User: The target is a YcxB-like domain-containing protein from a Bacteroidota bacterium: MDNMKFISERVSVAETKDAISIVIAPDTEPLKQTLLSTWVVFWSAAGLIVLSQLFGDYDREQKTFMFVWLLFWAYFEYISVYAWLWKKYGLEKIAVKEGKFFYKRSLKGKGKTHVFAKPSQENIKIEEVDENSLTSSLNKSYWIVGGEIIFVNSFTNKLKLGIKLNNNEAALVLKLIKKHL

The starting binder is a nanobody, numbered sequentially along its chain: QVQLVESGGGVVQPGRSLRLSCAASGSIFITLHDGWYRQAPGKQRELVASIKNFRGGTNYADSVKGRFTISRDNSKNTMYLQMNSLKPEDTAVYYCYAYVVPFDDPNPLDEYDYWGQGTQVTVSS

The predicted pose of the binder on its target:
Amino acid sequence: MDNMKFISERVSVAETKDAISIVIAPDTEPLKQTLLSTWVVFWSAAGLIVLSQLFGDYDREQKTFMFVWLLFWAYFEYISVYAWLWKKYGLEKIAVKEGKFFYKRSLKGKGKTHVFAKPSQENIKIEEVDENSLTSSLNKSYWIVGGEIIFVNSFTNKLKLGIKLNNNEAALVLKLIKKHL
Amino acid sequence: QVQLVESGGGVVQPGRSLRLSCAASGSIFITLHDGWYRQAPGKQRELVASIKNFRGGTNYADSVKGRFTISRDNSKNTMYLQMNSLKPEDTAVYYCYAYVVPFDDPNPLDEYDYWGQGTQVTVSS
Repeated sequence: MDNMKFISERVSVAETKDAISIVIAPDTEPLKQTLLSTWVVFWSAAGLIVLSQLFGDYDREQKTFMFVWLLFWAYFEYISVYAWLWKKYGLEKIAVKEGKFFYKRSLKGKGKTHVFAKPSQENIKIEEVDENSLTSSLNKSYWIVGGEIIFVNSFTNKLKLGIKLNNNEAALVLKLIKKHL
Repeated sequence: QVQLVESGGGVVQPGRSLRLSCAASGSIFITLHDGWYRQAPGKQRELVASIKNFRGGTNYADSVKGRFTISRDNSKNTMYLQMNSLKPEDTAVYYCYAYVVPFDDPNPLDEYDYWGQGTQVTVSS
């Protein structure tokens, strides 16, 4: 049996003749992580303050504005907290054995395992993304969980994986997956 | 199944050194972090040293900083604990520990902890 090896700082592979397991860790940067943590604290506090004001002495129009603002706050709070949790506890885990493809995006070991029995080689690919689009730039930012580059198509859904992998990493991962399909 | 086997324990005089080894074998797996724990008689098992494969480096208990060094040889899938300047209070059963993603379990991609059976280290004059 082959031992574990790193193909990059973020990607570890263990391979045998019949199977492969791949673990992808999130990209992390200490200064950006500190900024993200600070933002989450302040954004959480801001939302709790506004929530407390809903019980205050304000007219209906002011309370309606606060409520609408809290909906936007809740959305960005969710995105920010999820990104923070992902950077600290997230892992993408891939396994291929006997032609079956397994994928799990987990936080502290918990997550949904996706299983594709005998996926075709053409259903797993790297999609080209417009490098200049605003959506691509936002998805690659440190502040959100995104930037998947490898796509697995099935009859019922489309699975995205390889969060913020560079092109070399993604190509190696894809090659290893296809080798064992 | 992942199996962890410790070696290198024994009886030594205070001030001497020992090197513990932990070899991992078995089915395909990826190690997320591993390390050494110890348990003296009548006490709870405590962390001695750990090493993370992602998001970090080494961590040591305060009682062993500067004396013990953890290292890993991925090509041999073996982890080491170099114990220098041993003291009688270091007497314990030392366990190697690994937190891994094994493949051959009924739930591939789950994370599991595995323990070795332990090796006795006795420091006495």

Where do they meet?

Expert: Mostly on the target's strands. Binder Ile30 in CDR1 and Phe54 in CDR2 lie around target Ser12 and Val23, while CDR3 runs along target Lys93 to Lys104. All structures and effects here are computed, and none has experimental confirmation. Each design is compared with the template, the best binder so far.

User: Is the binder's p.Leu109Tyr variant expected to keep, gain or lose binding?

Expert: It is likely to lose binding. In CDR3, Leu109 nestles against target Lys93, Ile94 and Phe102 to Lys104. Tyrosine reaches target Thr113 and hydrogen-bonds to the Phe102 backbone, but leaves Tyr103. The bulky ring may fit less well.

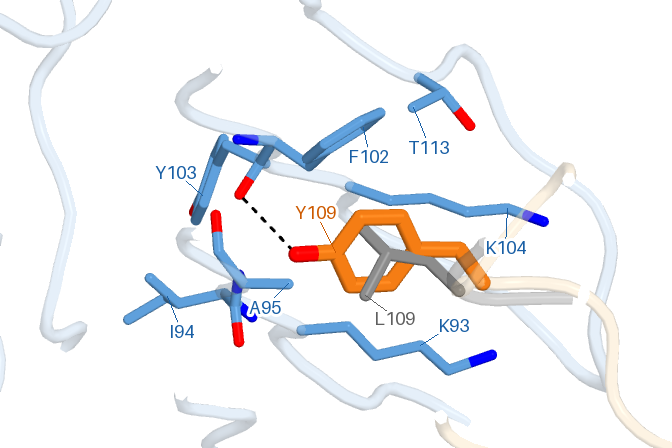
Binder p.Leu109Tyr near target Lys93 and Phe102, with the old side chain gray, the new one orange and target residues blue. Throughout, dashed lines are the polar contacts of just the one model drawn; only those that persist from model to model count as bonds in the text.

User: Evaluate p.Asp110Glu: better, worse or equivalent?

Expert: Equivalent, by prediction. Either acid at this CDR3 position forms a salt bridge with target Lys104, so the extra length seems unimportant.

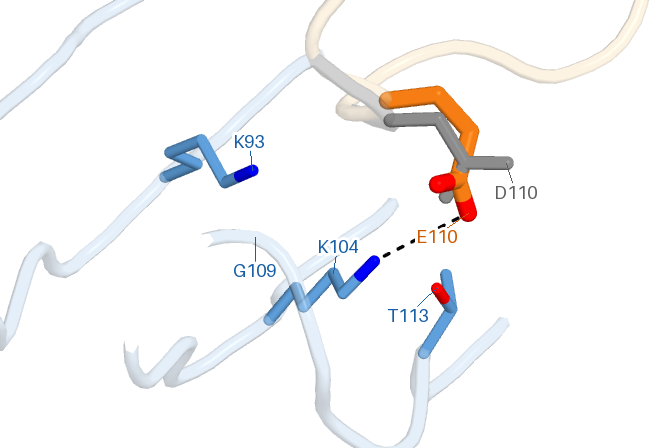
Binder p.Asp110Glu near target Lys93 and Lys104.

User: What do p.Thr31Ser and p.Glu111Gly together do to predicted binding?

Expert: Decline. Ser31 in CDR1 only grazes target Met4, which threonine rested against. Gly111 in CDR3 gives up the salt bridge to target Lys93. Either loss could be responsible.

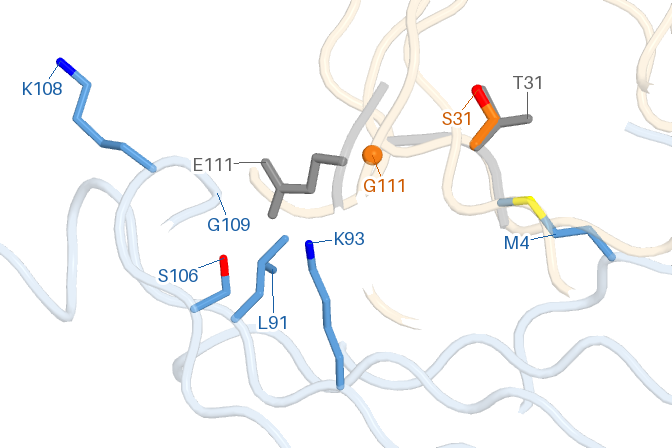
Binder p.Thr31Ser and p.Glu111Gly with target Met4 and Lys93.

User: Does p.Phe54Met with p.Phe103Asp improve or worsen binding?

Expert: Neither; the prediction looks neutral. Met54, still large and nonpolar, keeps phenylalanine's contacts except target Arg10. Asp103 in CDR3 leaves target Ala19 and Ala95 but gains a backbone hydrogen bond to Lys97, which may compensate.

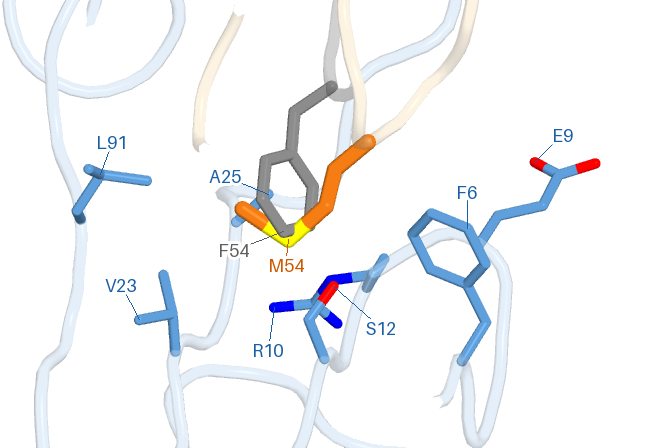
Binder p.Phe54Met among target Phe6, Arg10, Ser12 and Val23.

User: Does p.Leu109Ile strengthen the hold on the target?

Expert: No, predicted binding stays roughly where it is. Isoleucine preserves leucine's contacts, including the backbone hydrogen bond to target Lys93, and adds Thr113. A similarly sized aliphatic side chain apparently serves equally well.

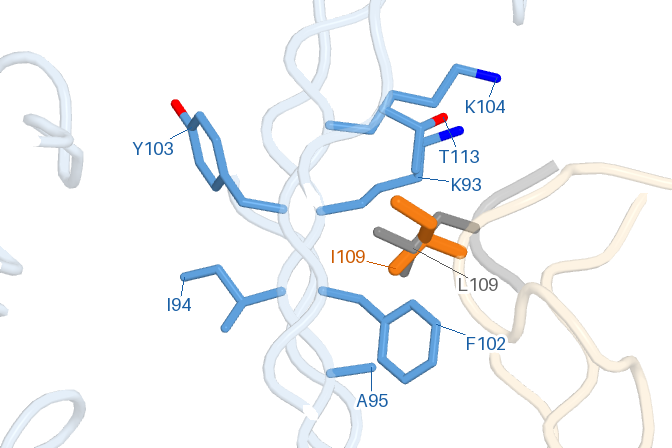
Binder p.Leu109Ile beside target Lys93, Phe102 and Thr113.

User: Where does p.Phe29Tyr with p.Leu109Ile land relative to the template?

Expert: On par, as modelled. Either ring at CDR1 position 29 merely brushes target Met4 and Ala14. Here Ile109 misses target Ile94 and Tyr103 but keeps its backbone bond. The starting binder remains the template.

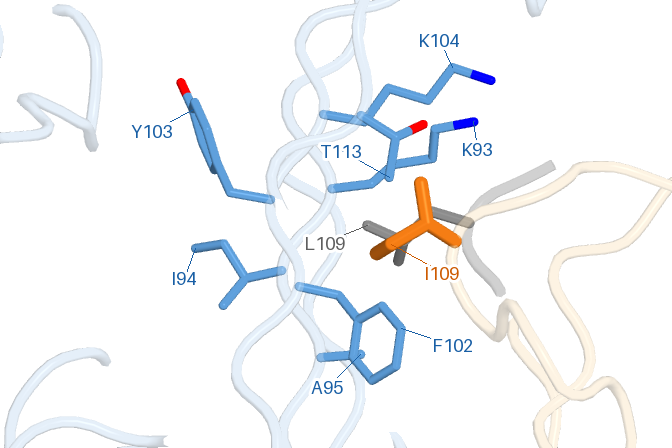
Binder p.Leu109Ile with target Lys93, Ile94 and Tyr103.

User: Should p.Ile28Leu with p.Asp105Lys keep, gain or lose binding?

Expert: It is likely to gain binding. Leu28 in CDR1 retains target Ala14 to Thr16 and adds Asp2. In CDR3, Asp105 has no stable contact, whereas Lys105 makes a backbone hydrogen bond to target Lys97. That bond also appears with aspartate in neutral designs, so it is unlikely to explain the gain alone. Both substitutions enter the template.

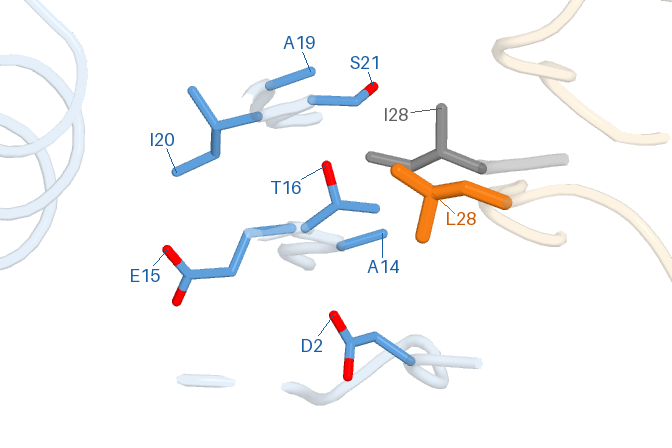
Binder p.Ile28Leu near target Asp2, Ala14, Glu15 and Thr16.

User: Is p.Arg55Ala better, worse or equivalent?

Expert: It is predicted to be equivalent. Arg55 in CDR2 only skims target loop residues Pro26 and Thr28, and alanine has no lasting contact. The arginine seems to contribute little.

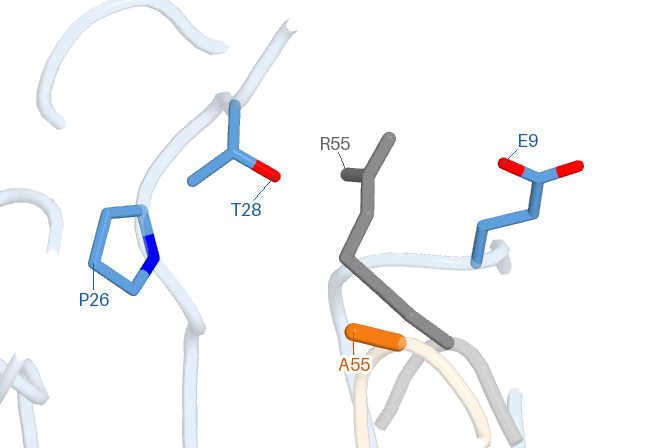
Binder p.Arg55Ala near target Pro26 and Thr28.

User: How would you sum up p.Leu32Glu with p.Asn53Arg?

Expert: A steep predicted decline. Glu32 in CDR1 still meets target Leu91 and adds a salt bridge to Lys93. Arg53 in CDR2 keeps target Phe6, adds Met4 and hydrogen-bonds to Ser12. However, binder Ile30 loses target Ser12, Val13 and Ile22. The new charges may disturb nonpolar packing worth more than their polar bonds.

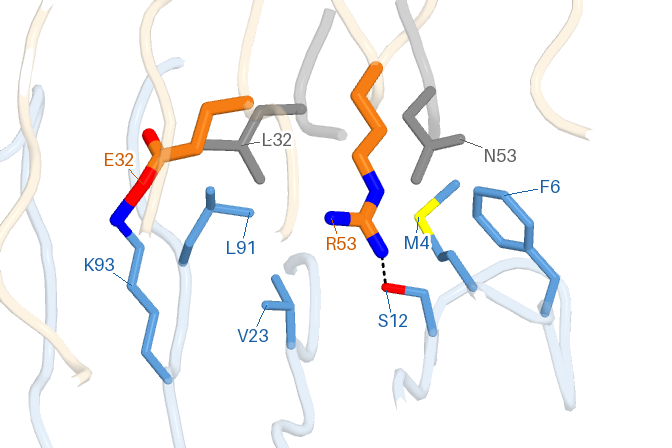
Binder p.Leu32Glu and p.Asn53Arg with target Phe6, Ser12, Leu91 and Lys93.

User: Does p.Arg55Tyr improve or worsen binding?

Expert: It is predicted to improve it. Like arginine, tyrosine only brushes target Pro26 and Thr28, now with Ala25, while binder Phe54 gains target Val11. The ring may help settle CDR2, though these light contacts leave the reason uncertain. Tyr55 joins the template.

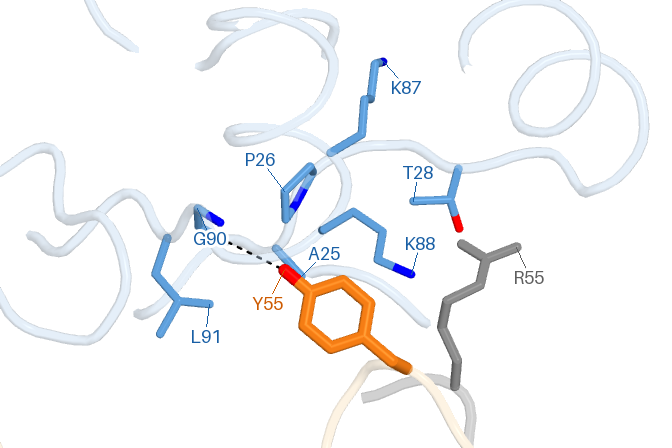
Binder p.Arg55Tyr beside target Ala25, Pro26 and Thr28.

User: Does p.Ile30Val with p.Asn53Trp strengthen the hold?

Expert: No, predicted binding gets weaker. Ile30 spans target Met4, Ser12 to Ala14 and Ser21 to Val23; the shorter valine keeps only Met4 and Val23. Trp53 adds target Met4 but lacks the hydrogen bond that Asn53 makes to Ser12 in this template. Either change could matter.

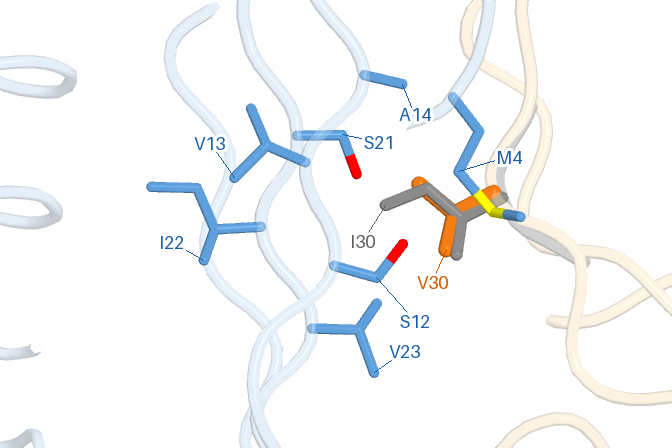
Binder p.Ile30Val among target Met4, Ser12, Ala14 and Val23.

User: Where does p.Thr31Pro with p.Phe103Ile land?

Expert: Above the template, by prediction. Pro31 extends threonine's contact with target Met4 to Phe6 and may stiffen CDR1. Ile103 trades packing against target Ala95 and Lys97 for Thr16, keeping Ala19 to Ser21 and the backbone bond to Lys97. Binder Tyr55 also gains a hydrogen bond to the target Thr28 backbone. The credit cannot be divided, and both substitutions carry forward.

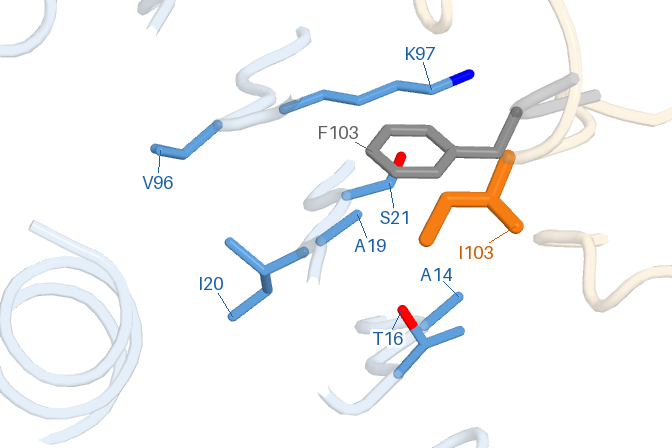
Binder p.Phe103Ile near target Thr16, Ala19, Ser21 and Lys97.

User: Is p.Phe29Leu with p.Pro31Glu expected to keep, gain or lose binding?

Expert: It is likely to lose binding. Position 29 stays peripheral, but Glu31 leaves target Phe6 and scarcely reaches Met4. The hydrogen bonds to target Ser12 and Thr28 also disappear. A charge plausibly suits this nonpolar patch poorly, although Leu29 may contribute.

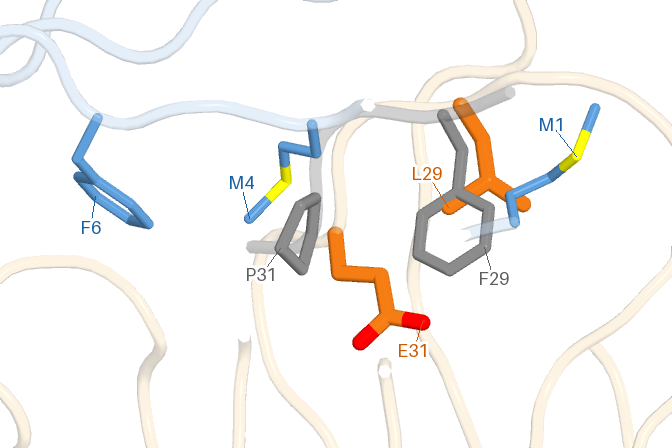
Binder p.Phe29Leu and p.Pro31Glu near target Met4 and Phe6.

User: Evaluate p.Phe54Leu with p.Glu111Pro.

Expert: A worse binder, as modelled. Phe54 covers target Arg10 to Ser12, Val23, Ala25 and Leu91, whereas leucine reaches just Phe6 and Val23. Pro111 forfeits the salt bridge to target Lys93. Reduced coverage and lost charge pairing are both plausible causes.

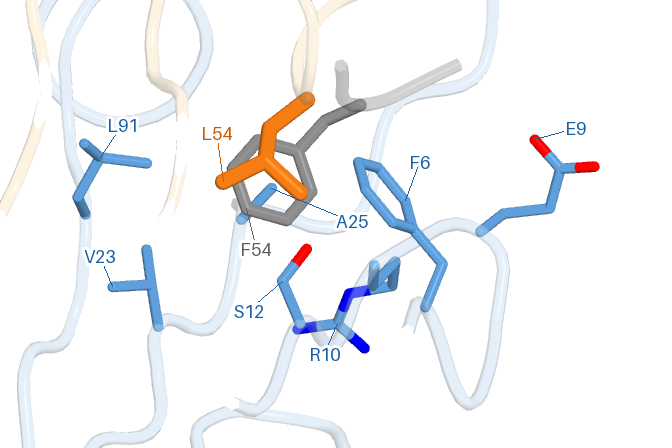
Binder p.Phe54Leu among target Phe6, Arg10, Val23 and Leu91.

User: In brief, what follows from p.Phe54Tyr with p.Leu109Asp?

Expert: A large predicted decline. Tyr54 hydrogen-bonds to target Ser12 but leaves Arg10 and Val11. Asp109 keeps the backbone bond to target Lys93 and hydrogen-bonds to Thr113, yet abandons Ile94, Ala95, Phe102 and Tyr103. The polar bonds apparently cannot replace the lost packing.

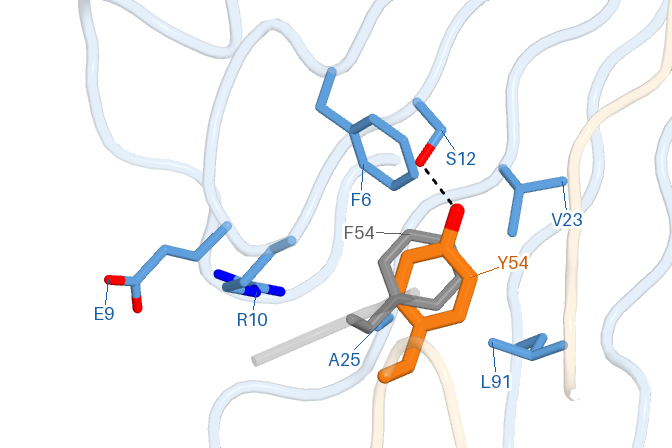
Binder p.Phe54Tyr beside target Arg10, Ser12 and Val23.

User: Does p.Ile30Thr with p.Glu111Trp improve or worsen binding?

Expert: It worsens predicted binding greatly. Of isoleucine's broad patch, the smaller, polar Thr30 retains only target Val23. Trp111 lies against target Lys108 and Gly109 instead of pairing with Lys93. Both ends of the interface lose contacts, so neither substitution can be singled out.

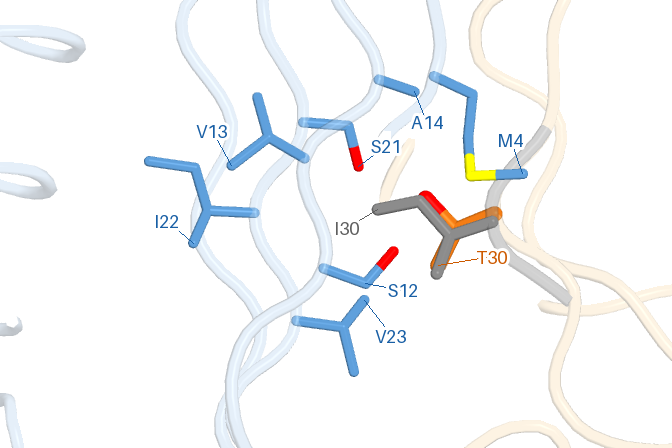
Binder p.Ile30Thr near target Ser12, Ala14, Ser21 and Val23.

User: Does p.Leu32Tyr strengthen the hold?

Expert: No, predicted binding gets far weaker. Tyrosine still touches target Leu91, but binder Pro31, Asn53 and Phe54 lose their links to target Phe6, Ser12 and Arg10, respectively. This lone substitution suggests that the larger ring displaces its neighbors.

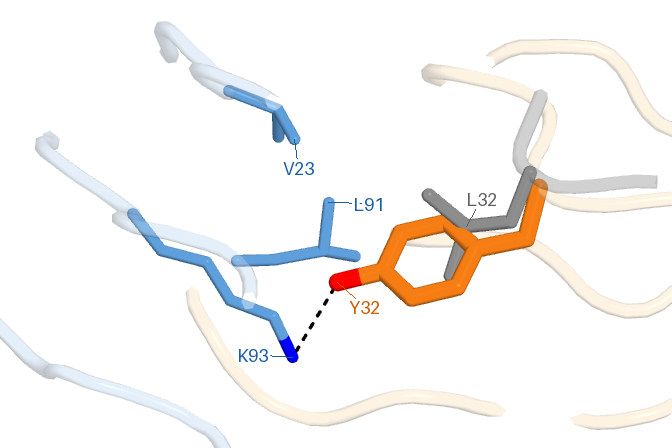
Binder p.Leu32Tyr with target Val23, Leu91 and Lys93.

User: Where does p.Leu28Met with p.Leu32Arg land?

Expert: Far below the template in the prediction. Met28 keeps target Ala14 but exchanges Asn3 and Glu15 for Ser21. Arg32 leaves target Leu91 for Lys108, and binder Pro31 and Asn53 lose target Phe6. This fits a need for leucine at 32, though Met28 may share the blame.

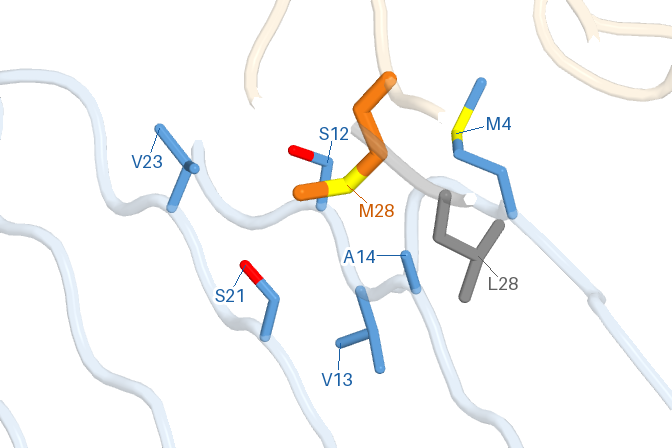
Binder p.Leu28Met near target Ala14 and Ser21, with the old binder overlaid on the new pose.

User: Which design is best overall?

Expert: The one carrying p.Ile28Leu, p.Thr31Pro, p.Arg55Tyr, p.Phe103Ile and p.Asp105Lys. It is predicted to bind far better than the starting nanobody, with a confidently modelled interface.

Its sequence is: QVQLVESGGGVVQPGRSLRLSCAASGSLFIPLHDGWYRQAPGKQRELVASIKNFYGGTNYADSVKGRFTISRDNSKNTMYLQMNSLKPEDTAVYYCYAYVVPIDKPNPLDEYDYWGQGTQVTVSS

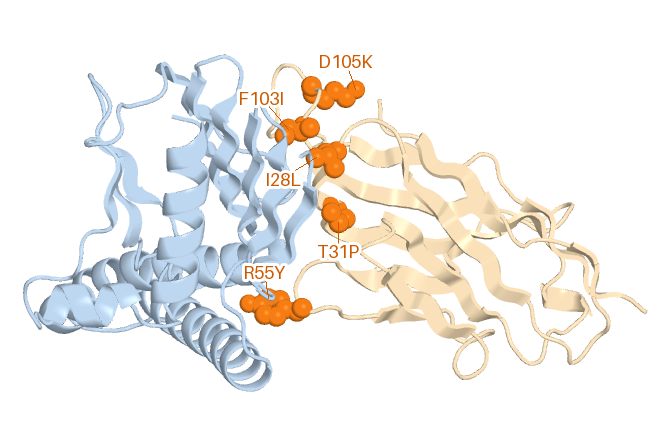
The final complex, with the target pale blue, the binder pale orange and the changed side chains as orange spheres.

User: What does this target want from a binder?

Expert: The predictions favor close nonpolar packing across its strands. That means binder Ile30 over target Ser12 to Ala14 and Ser21 to Val23, Leu32 against Leu91, and a large nonpolar residue at 54 by Val23, with phenylalanine retained and methionine apparently tolerated. Position 109 suits leucine or isoleucine beside target Phe102.

Around this core, they favor binder Glu111 paired with target Lys93, Asn53 bonded to Ser12, CDR3 backbone bonds to Lys93 and Lys97, and Tyr55 beside the loop around Pro26. Leu28 with Lys105, and Pro31 with Ile103, are supported only as pairs.

They argue against tyrosine at binder positions 32 and 109. From combined substitutions, and so less firmly, they also disfavor shrinking Ile30, removing the acid at 111, and placing charges at 31, 32 or 109, even where a new polar bond forms.